A phenylalanine in a loop of the target, an antibiotic biosynthesis monooxygenase from an Actinomycetes bacterium, meets all three helices of a 77-residue minibinder. All structures and outcomes here are computed predictions, not measurements.

Target: MRPDDSVVLIAWHANPFRGDKFEDAWRPAAAAAIDYGATYWALLRSKDDPLDFIQVAAFREKVDFERYWYSEEISEARAEAMGLFQVPVLPIWLRAVDAGELTPDVSEAAAE

Starting binder: PSEEEEEEERKRELFAVKTRSYPLMKRTLKEHGLTSEDLYEANRIINKETDEIEYAEEFAKVFDRLLGEFLKEKLSQ

Predicted starting complex, target first:
């Protein structure tokens, strides 16, 4: 995630007792954002309620998220996960003002 | 009623029981002073034992028993 990325937050609410099933079903779909140009992705689960999730994805532009979200792959993933989560699902759009992370040893980068 | 209508009613009744049961579980655990970690554990145990249940009446019976057993175990610690 870099400054000025278009960042989406999606609050997911699993249906009663379906938190573990939602996590398993949606984890691959959340990860797939990388294939549509996401520079960062995360799927987060609330420590306070096992039904509540936050999906984070950072894209260079909002149109990249739209390609991801409305792709055949992700549309099918939502259809397959139907019954596991509550609707409507409403993205919140953000501009990355700044971001940081602890970078692991960069010996891999030297190898190319 | 058709087989399709009976199946839809069955699914609707099962969903309705689950929708009432989950908040009841949360409230019950909170009223007994249990934590969010206990909620996670109860949710996992109950889901594991009820995942294959297809009928609302059976779900309700199993849910009531499991929640009662969970409380008994936690409050005896």
């Amino acid at each position: 995630m870099r400054p000025d990325d278009s960042v989406v937050l999606i609050a997911w609410h699993a249906n009663p007792f379906r938190g573990d099933k939602f996590e398993d079903a949606w984890r691959p779909a959340a990860a797939a954002a990388i294939d549509y140009g996401a520079t960062y992705w995360a799927l987060l689960r609330s420590k306070d309620d096992p039904l509540d999730f936050i999906q984070v994805a950072a894209f260079r532009e909002k149109v990249d998220f739209e390609r991801y979200w409305y792709s055949e792959e992700i549309s099918e993933a939502r259809a397959e996960a139907m019954g596991l989560f509550q609707v409507p699902v409403l993205p919140i759009w953000l501009r990355a003002v700044d971001a940081g992370e602890l970078t692991p040893d960069v010996s891999e980068a030297a190898a190319e | 009623p058709s087989e399709e209508e009976e199946e839809e009613e069955r699914k609707r009744e099962l969903f309705a029981v689950k929708t009432r049961s989950y908040p009841l579980m949360k409230r019950t655990l909170k009223e007994h002073g249990l934590t969010s970690e206990d909620l996670y554990e109860a949710n996992r145990i109950i889901n594991k034992e009820t995942d294959e249940i297809e009928y609302a009446e059976e779900f309700a019976k199993v849910f009531d028993r499991l929640l009662g057993e969970f409380l008994k175990e936690k409050l005896s610690q």

That phenylalanine is target F17, and a second target loop, S46 to L51, supplies much of the remaining site. Each candidate changes the best binder so far, called the reference.

## Candidate 1: positions 25 and 39

M to Q at position 25 and L to M at position 39 alter residues lying against target F17 and P50, respectively. Predicted binding deteriorates sharply, and the reference stays. The binder cannot be placed reliably. A polar amide may suit F17 poorly, but neither change is isolated.

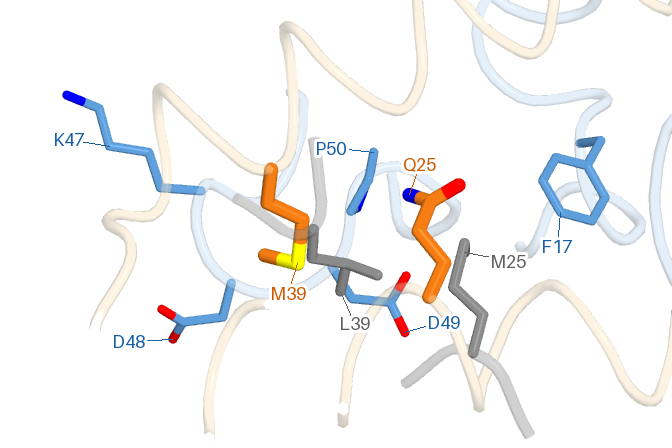
L to M at position 39 and M to Q at position 25, with old side chains gray, new ones orange, and target F17 and K47 to P50 blue. Only one of the repeated predictions is pictured each time, with dashes for its possible hydrogen bonds; only those that persist from model to model count as bonds in the text.

## Candidate 2: position 51

D to F at position 51 replaces a loop residue salt-bridged to target R18 and K21. The prediction is unfavorable, and the change is dropped. The ring rests on target K21, which probably does not repay the lost charge pairing.

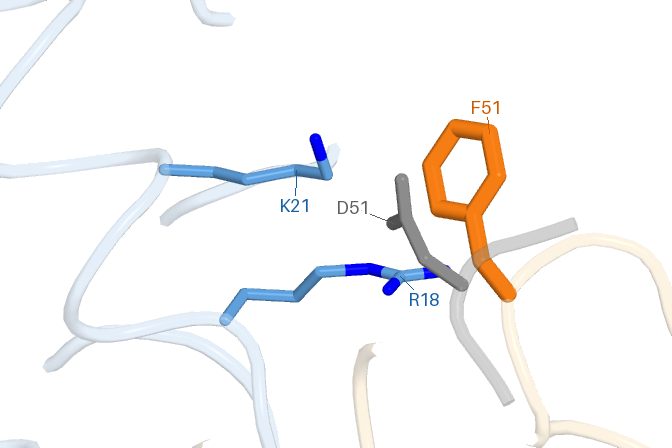
D to F at position 51, beside target R18 and K21.

## Candidate 3: positions 26 and 46

K to P at position 26 replaces the salt-bridge partner of target D49, and I to T at position 46 alters a contact with target F17. Together they are expected to impair binding severely and are discarded. No convincing complex emerges. Proline could distort helix 1, and threonine offers the ring less nonpolar surface.

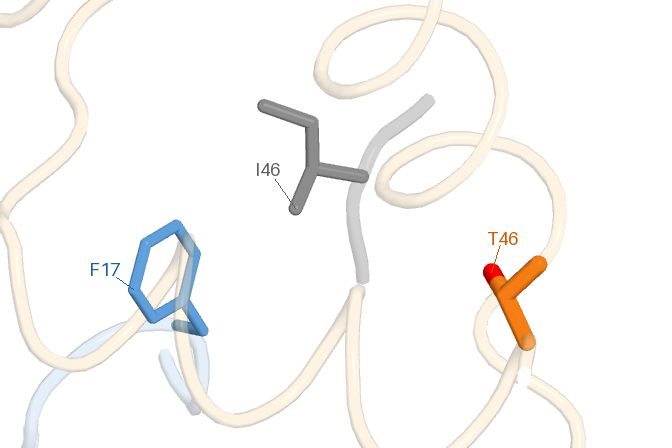
I to T at position 46, overlaid on the reference pose near target F17.

## Candidate 4: positions 15 and 39

F to H at position 15 and L to N at position 39 affect contacts with target N15 and P50, respectively. This is predicted to be a much weaker binder than the reference, which stands. Its placement is uncertain, perhaps because both hydrophobic side chains become polar.

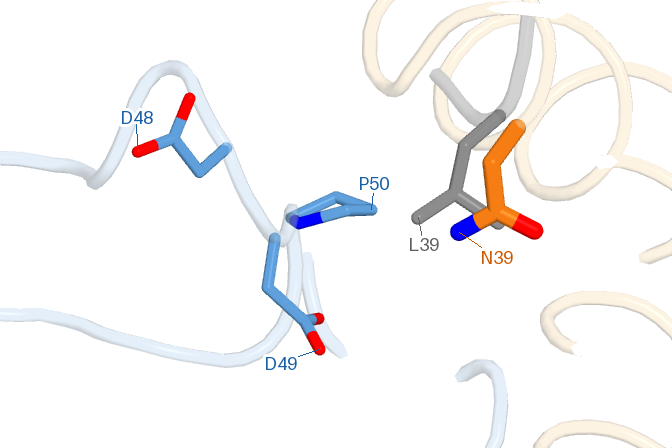
L to N at position 39, overlaid on the reference pose near target D48, D49 and P50.

## Candidate 5: positions 40 and 43

Y to H at position 40 comes with N to K at position 43. Both old residues touch target P50, and the tyrosine also lies along target R45 to K47, hydrogen-bonding to the S46 backbone. Modelled binding is judged far worse, so neither is kept. There is no dependable pose to inspect, but the smaller ring or a new positive charge near target R45 could be responsible.

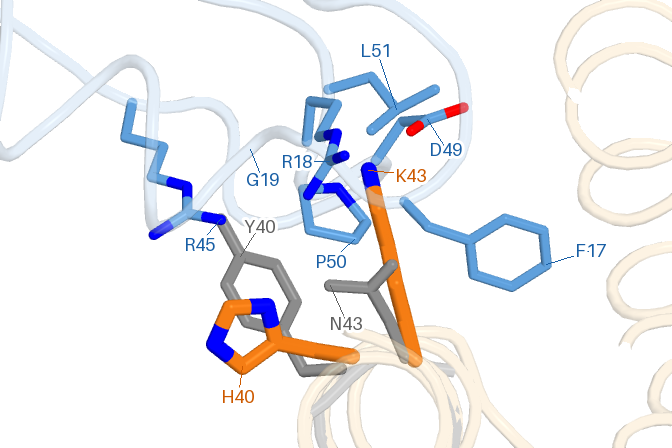
Y to H at position 40 and N to K at position 43, overlaid on the reference pose near target F17, R45 and P50.

## Candidate 6: position 40

Y to A at position 40 cuts that same tyrosine back to a methyl group. Computed binding falls steeply, and the tyrosine stays. Alanine only grazes target P50, losing the packing along target R45 to K47 and the backbone hydrogen bond. The tyrosine therefore looks like an anchor on this loop.

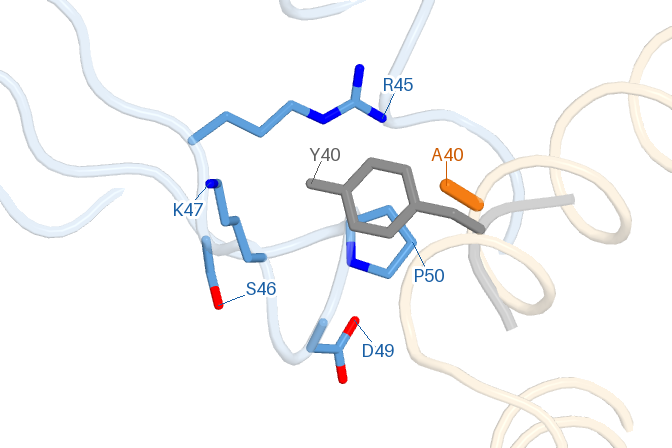
Y to A at position 40, with target R45, S46, K47 and P50.

## Candidate 7: position 42

A to L at position 42 enlarges a helix 2 residue with no persistent target contact. The prediction is favorable, and this becomes the reference. Leucine makes no lasting contact either, so the interface does not explain the gain. Better packing within the binder is one possibility.

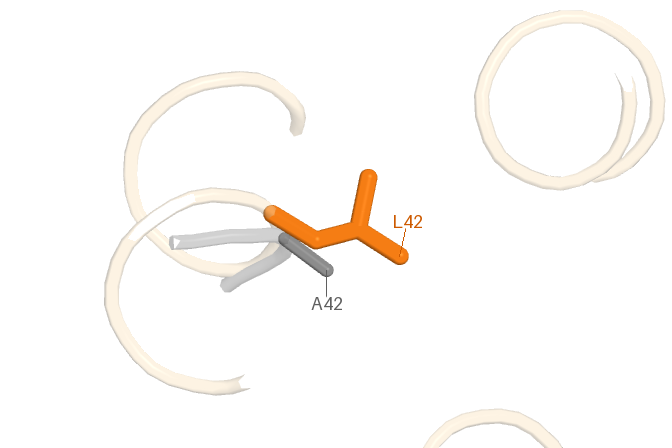
A to L at position 42, with no target residue close enough to draw.

## Candidate 8: position 73

E to K at position 73 reverses a charge on helix 3, outside the interface. It is expected to make little difference to binding and is not retained. The lysine also stays clear of the target, presumably leaving its charge little to act on.

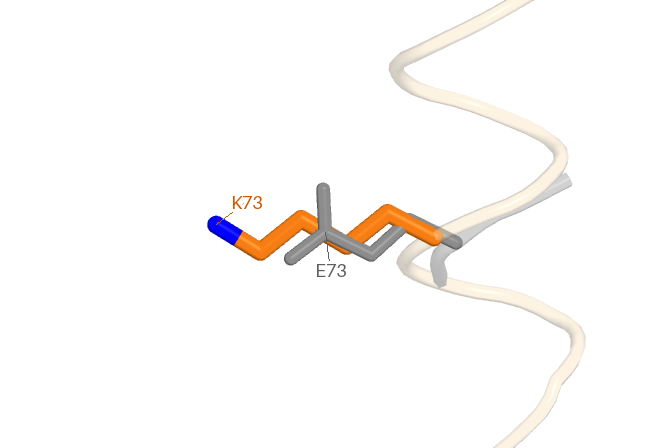
E to K at position 73, with no target residue nearby.

## Candidate 9: positions 15 and 22

F to H at position 15 is now paired with Y to V at position 22. The phenylalanine touches target N15, while the tyrosine covers target P16, F17 and L51 and hydrogen-bonds to target D49. The variant is predicted to bind far more weakly and is set aside.

Histidine merely brushes target P16, which binder K18 now also contacts. Valine keeps the tyrosine's nonpolar partners but cannot make its hydrogen bond. The loss at either position could matter.

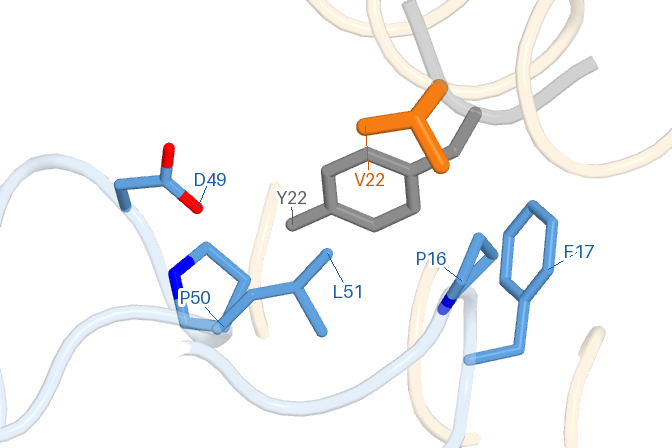
Y to V at position 22, among target P16, F17, D49 and L51.

## Candidate 10: positions 18 and 44

K to A at position 18 shortens a lysine that touches target F17 and sits near the like-charged target R18. R to S at position 44 replaces an arginine that scarcely reaches target D20. Modelled binding is judged better, and both enter the reference.

Alanine still meets target F17, serine hydrogen-bonds to target D20, and binder N47 and T50 gain hydrogen bonds to target R18. Removing the repulsion may let that arginine settle against helix 2, though the serine could contribute as well.

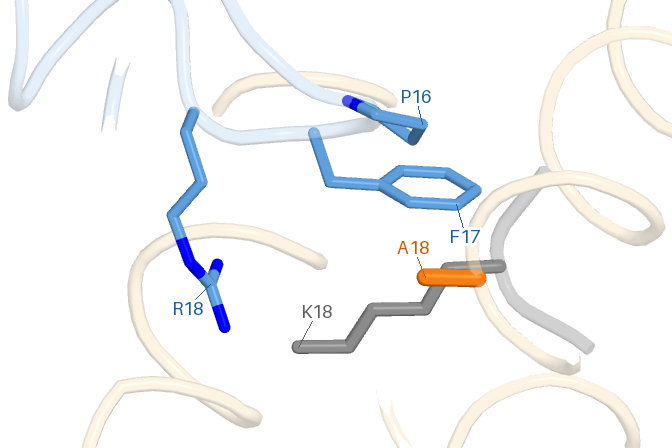
K to A at position 18, beside target P16, F17 and R18.

## Candidate 11: positions 39 and 46

L to F at position 39 adds bulk against target P50, while I to V at position 46 trims a contact with target F17. Predicted binding deteriorates, so the reference holds. Both residues keep their partners, but binder K26 loses its salt bridge to target D49, binder S36 its hydrogen bond to the target K47 backbone, and binder Y40 its packing against target S46. The larger ring may be nudging that loop away.

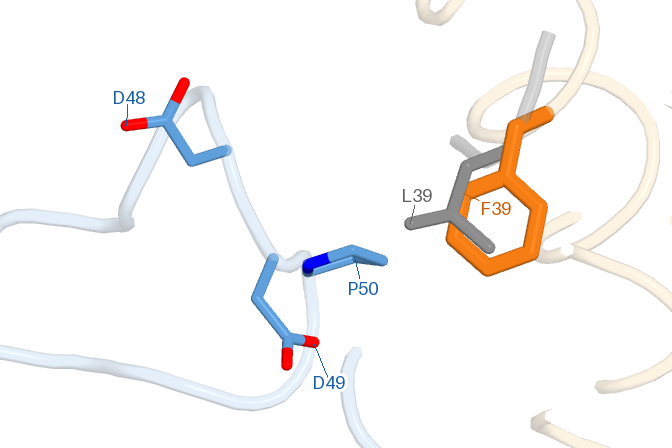
L to F at position 39, beside target D48, D49 and P50.

## Candidate 12: positions 50 and 63

T to N at position 50 alters a residue whose backbone and side chain hydrogen-bond to target R18, and F to I at position 63 replaces a ring touching target F17. The prediction is strongly unfavorable, and both are dropped. Isoleucine still reaches target F17, but asparagine hardly meets target R18, and binder N47 loses its bond to that arginine. Either the broken polar network or a looser pocket could be the cause.

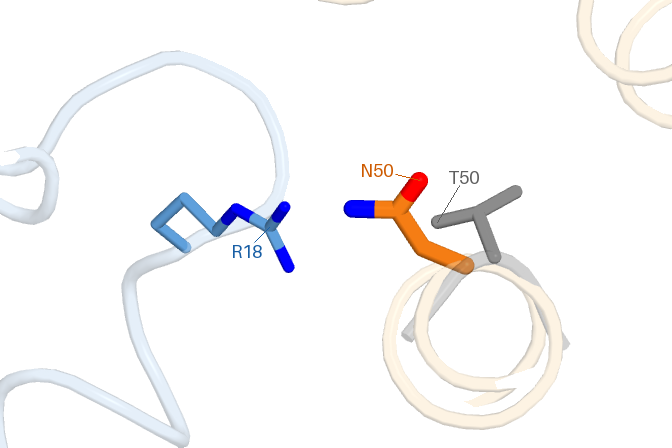
T to N at position 50, beside target R18.

## Candidate 13: position 40

Y to H at position 40, this time alone, replaces the tyrosine spanning target R45 to K47 and P50. It is expected to impair binding greatly and is not kept. No trustworthy pose results. An aromatic ring alone seems insufficient, probably because histidine lacks tyrosine's reach and packing surface.

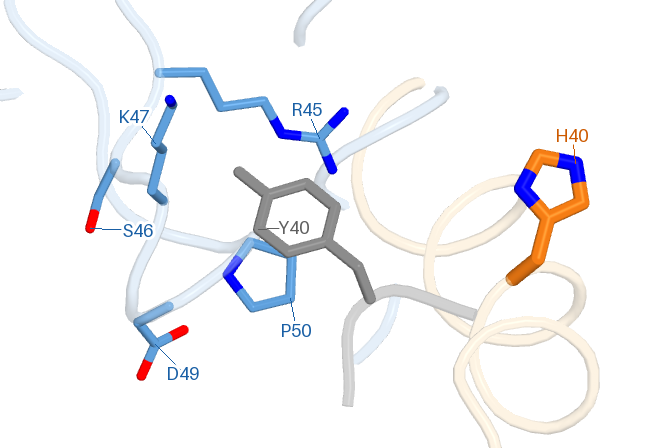
Y to H at position 40, overlaid on the reference pose near target R45, S46, K47 and P50.

## Candidate 14: positions 23 and 47

P to A at position 23 changes a helix 1 residue without a stable target contact. N to E at position 47 changes one that touches target F17 and hydrogen-bonds to target R18. This is predicted to be the stronger binder and becomes the reference.

Glutamate lies against target F17, R18 and D20 and hydrogen-bonds to the backbone of target G19, D20 and K21. These begin a helix, where free amide NH groups welcome a carboxylate, plausibly outweighing the nearby charge of D20. Binder F15 and Y40 extend their packing to target P16 and D49, respectively, while binder S36 and the T50 side chain lose their hydrogen bonds. Alanine stays off the target but may help by regularizing helix 1.

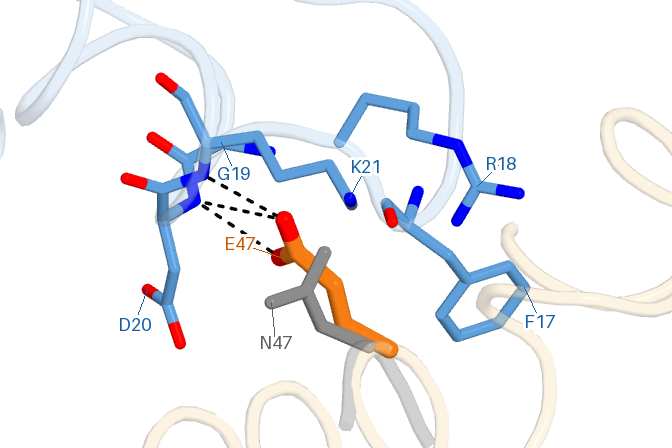
N to E at position 47, with target F17 through K21.

## Candidate 15: position 18

A to V at position 18 enlarges a residue that now only skims target P16 and F17. Modelled binding is judged about equivalent, so alanine stays. Valine packs against both, but binder F15, S21 and T50 lose contacts with target N15, F17 and R18, respectively. The gains and losses seem to cancel.

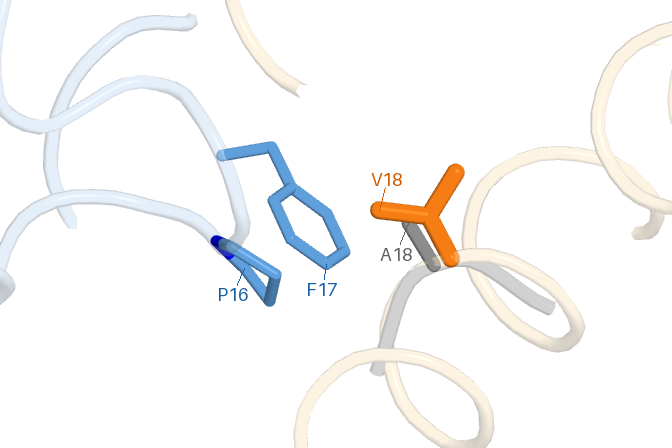
A to V at position 18, beside target P16 and F17.

## Candidate 16: position 37

E to D at position 37 shortens a helix 2 side chain with no regular target partner. Predicted binding remains comparable, and the reference is unchanged. Aspartate keeps the charge and also finds no partner, which is the likely reason.

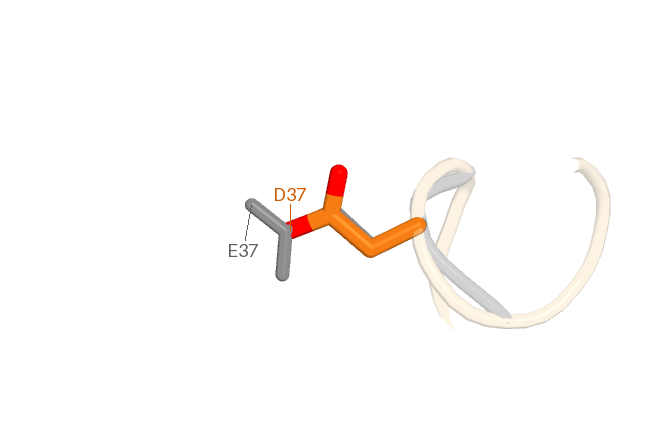
E to D at position 37, with no target residue in range.

## Candidate 17: positions 18 and 43

A to I at position 18 adds bulk where alanine lightly touches target P16 and F17, and N to I at position 43 alters a contact with target P50. The computed effect is very unfavorable, and neither is carried forward.

Binder I18 meets target P16 and F17, and binder I43 meets target F17 and P50. However, binder F15 leaves target N15 and P16, and binder S21 leaves target F17. Crowding around the ring may displace helix 1.

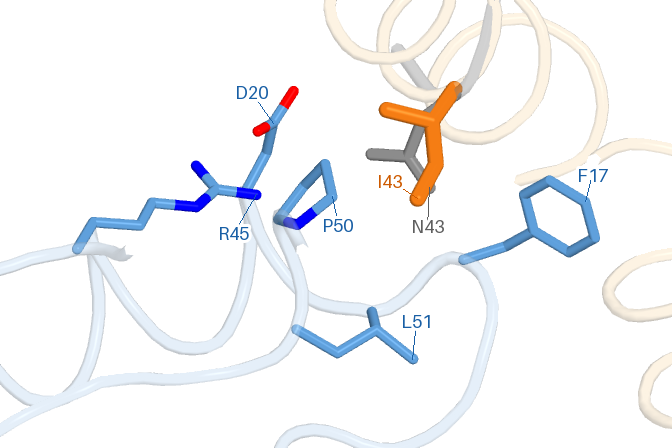
N to I at position 43, with target F17, D20, R45 and P50.

## Candidate 18: positions 21 and 51

S to M at position 21 changes a contact with target F17, and D to N at position 51 neutralizes a salt-bridge partner of target K21. The pair is expected to leave binding much the same and is not adopted. Methionine only glances off the ring, while asparagine touches and hydrogen-bonds to the lysine, perhaps standing in for the salt bridge.

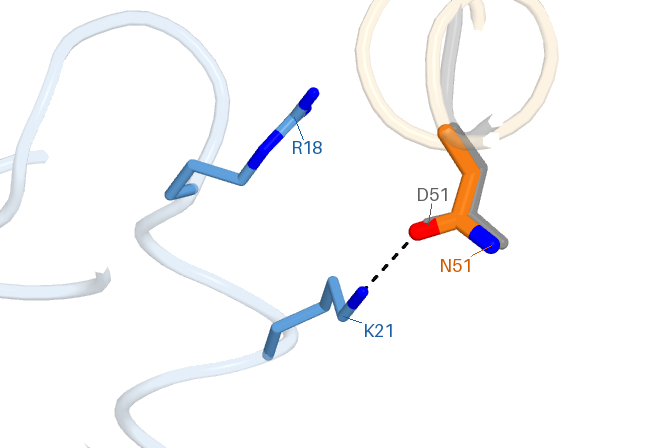
D to N at position 51, beside target R18 and K21.

## The design and its site

The best design is candidate 14, predicted to bind far better than the start. It carries A to L at position 42, K to A at position 18, R to S at position 44, P to A at position 23 and N to E at position 47.

Final binder: PSEEEEEEERKRELFAVATRSYALMKRTLKEHGLTSEDLYELNSIIEKETDEIEYAEEFAKVFDRLLGEFLKEKLSQ

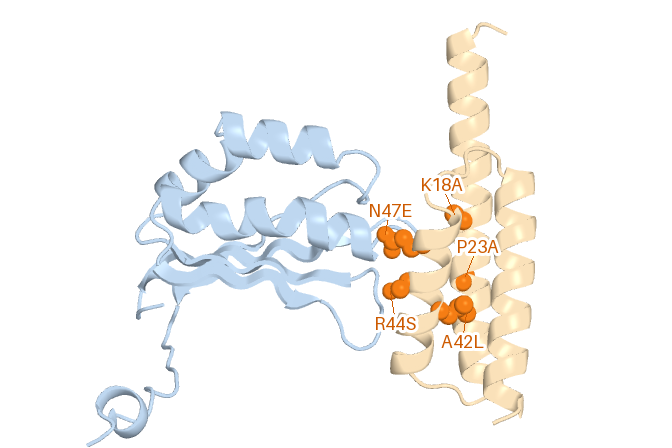
The final complex, with the target pale blue, the binder pale orange, and side chains that differ from the start as orange spheres.

The predictions favor a largely hydrophobic pocket for target F17, lined by binder S21, Y22, M25, I46, F59 and F63, with binder F15 against target N15 and P16. On the target's second loop, the clearest preference is tyrosine at binder position 40, where neither alanine nor histidine substitutes. Binder L39 and N43 cover target P50, while binder Y22 and K26 give target D49 a hydrogen bond and a countercharge.

Around target R18 to K21, the favored binder side chains are polar: glutamate at 47 to cap the helix, serine at 44, threonine at 50, and aspartate or perhaps asparagine at 51. A small, uncharged residue suits binder position 18. Away from the interface, leucine is favored at 42, and possibly alanine at 23.

The predictions argue against a hydrophobic ring at binder position 51. Less firmly, since those changes come in pairs, they also discourage positive charge beside target R18, polar replacements for the hydrophobic contacts, and extra bulk against target P50.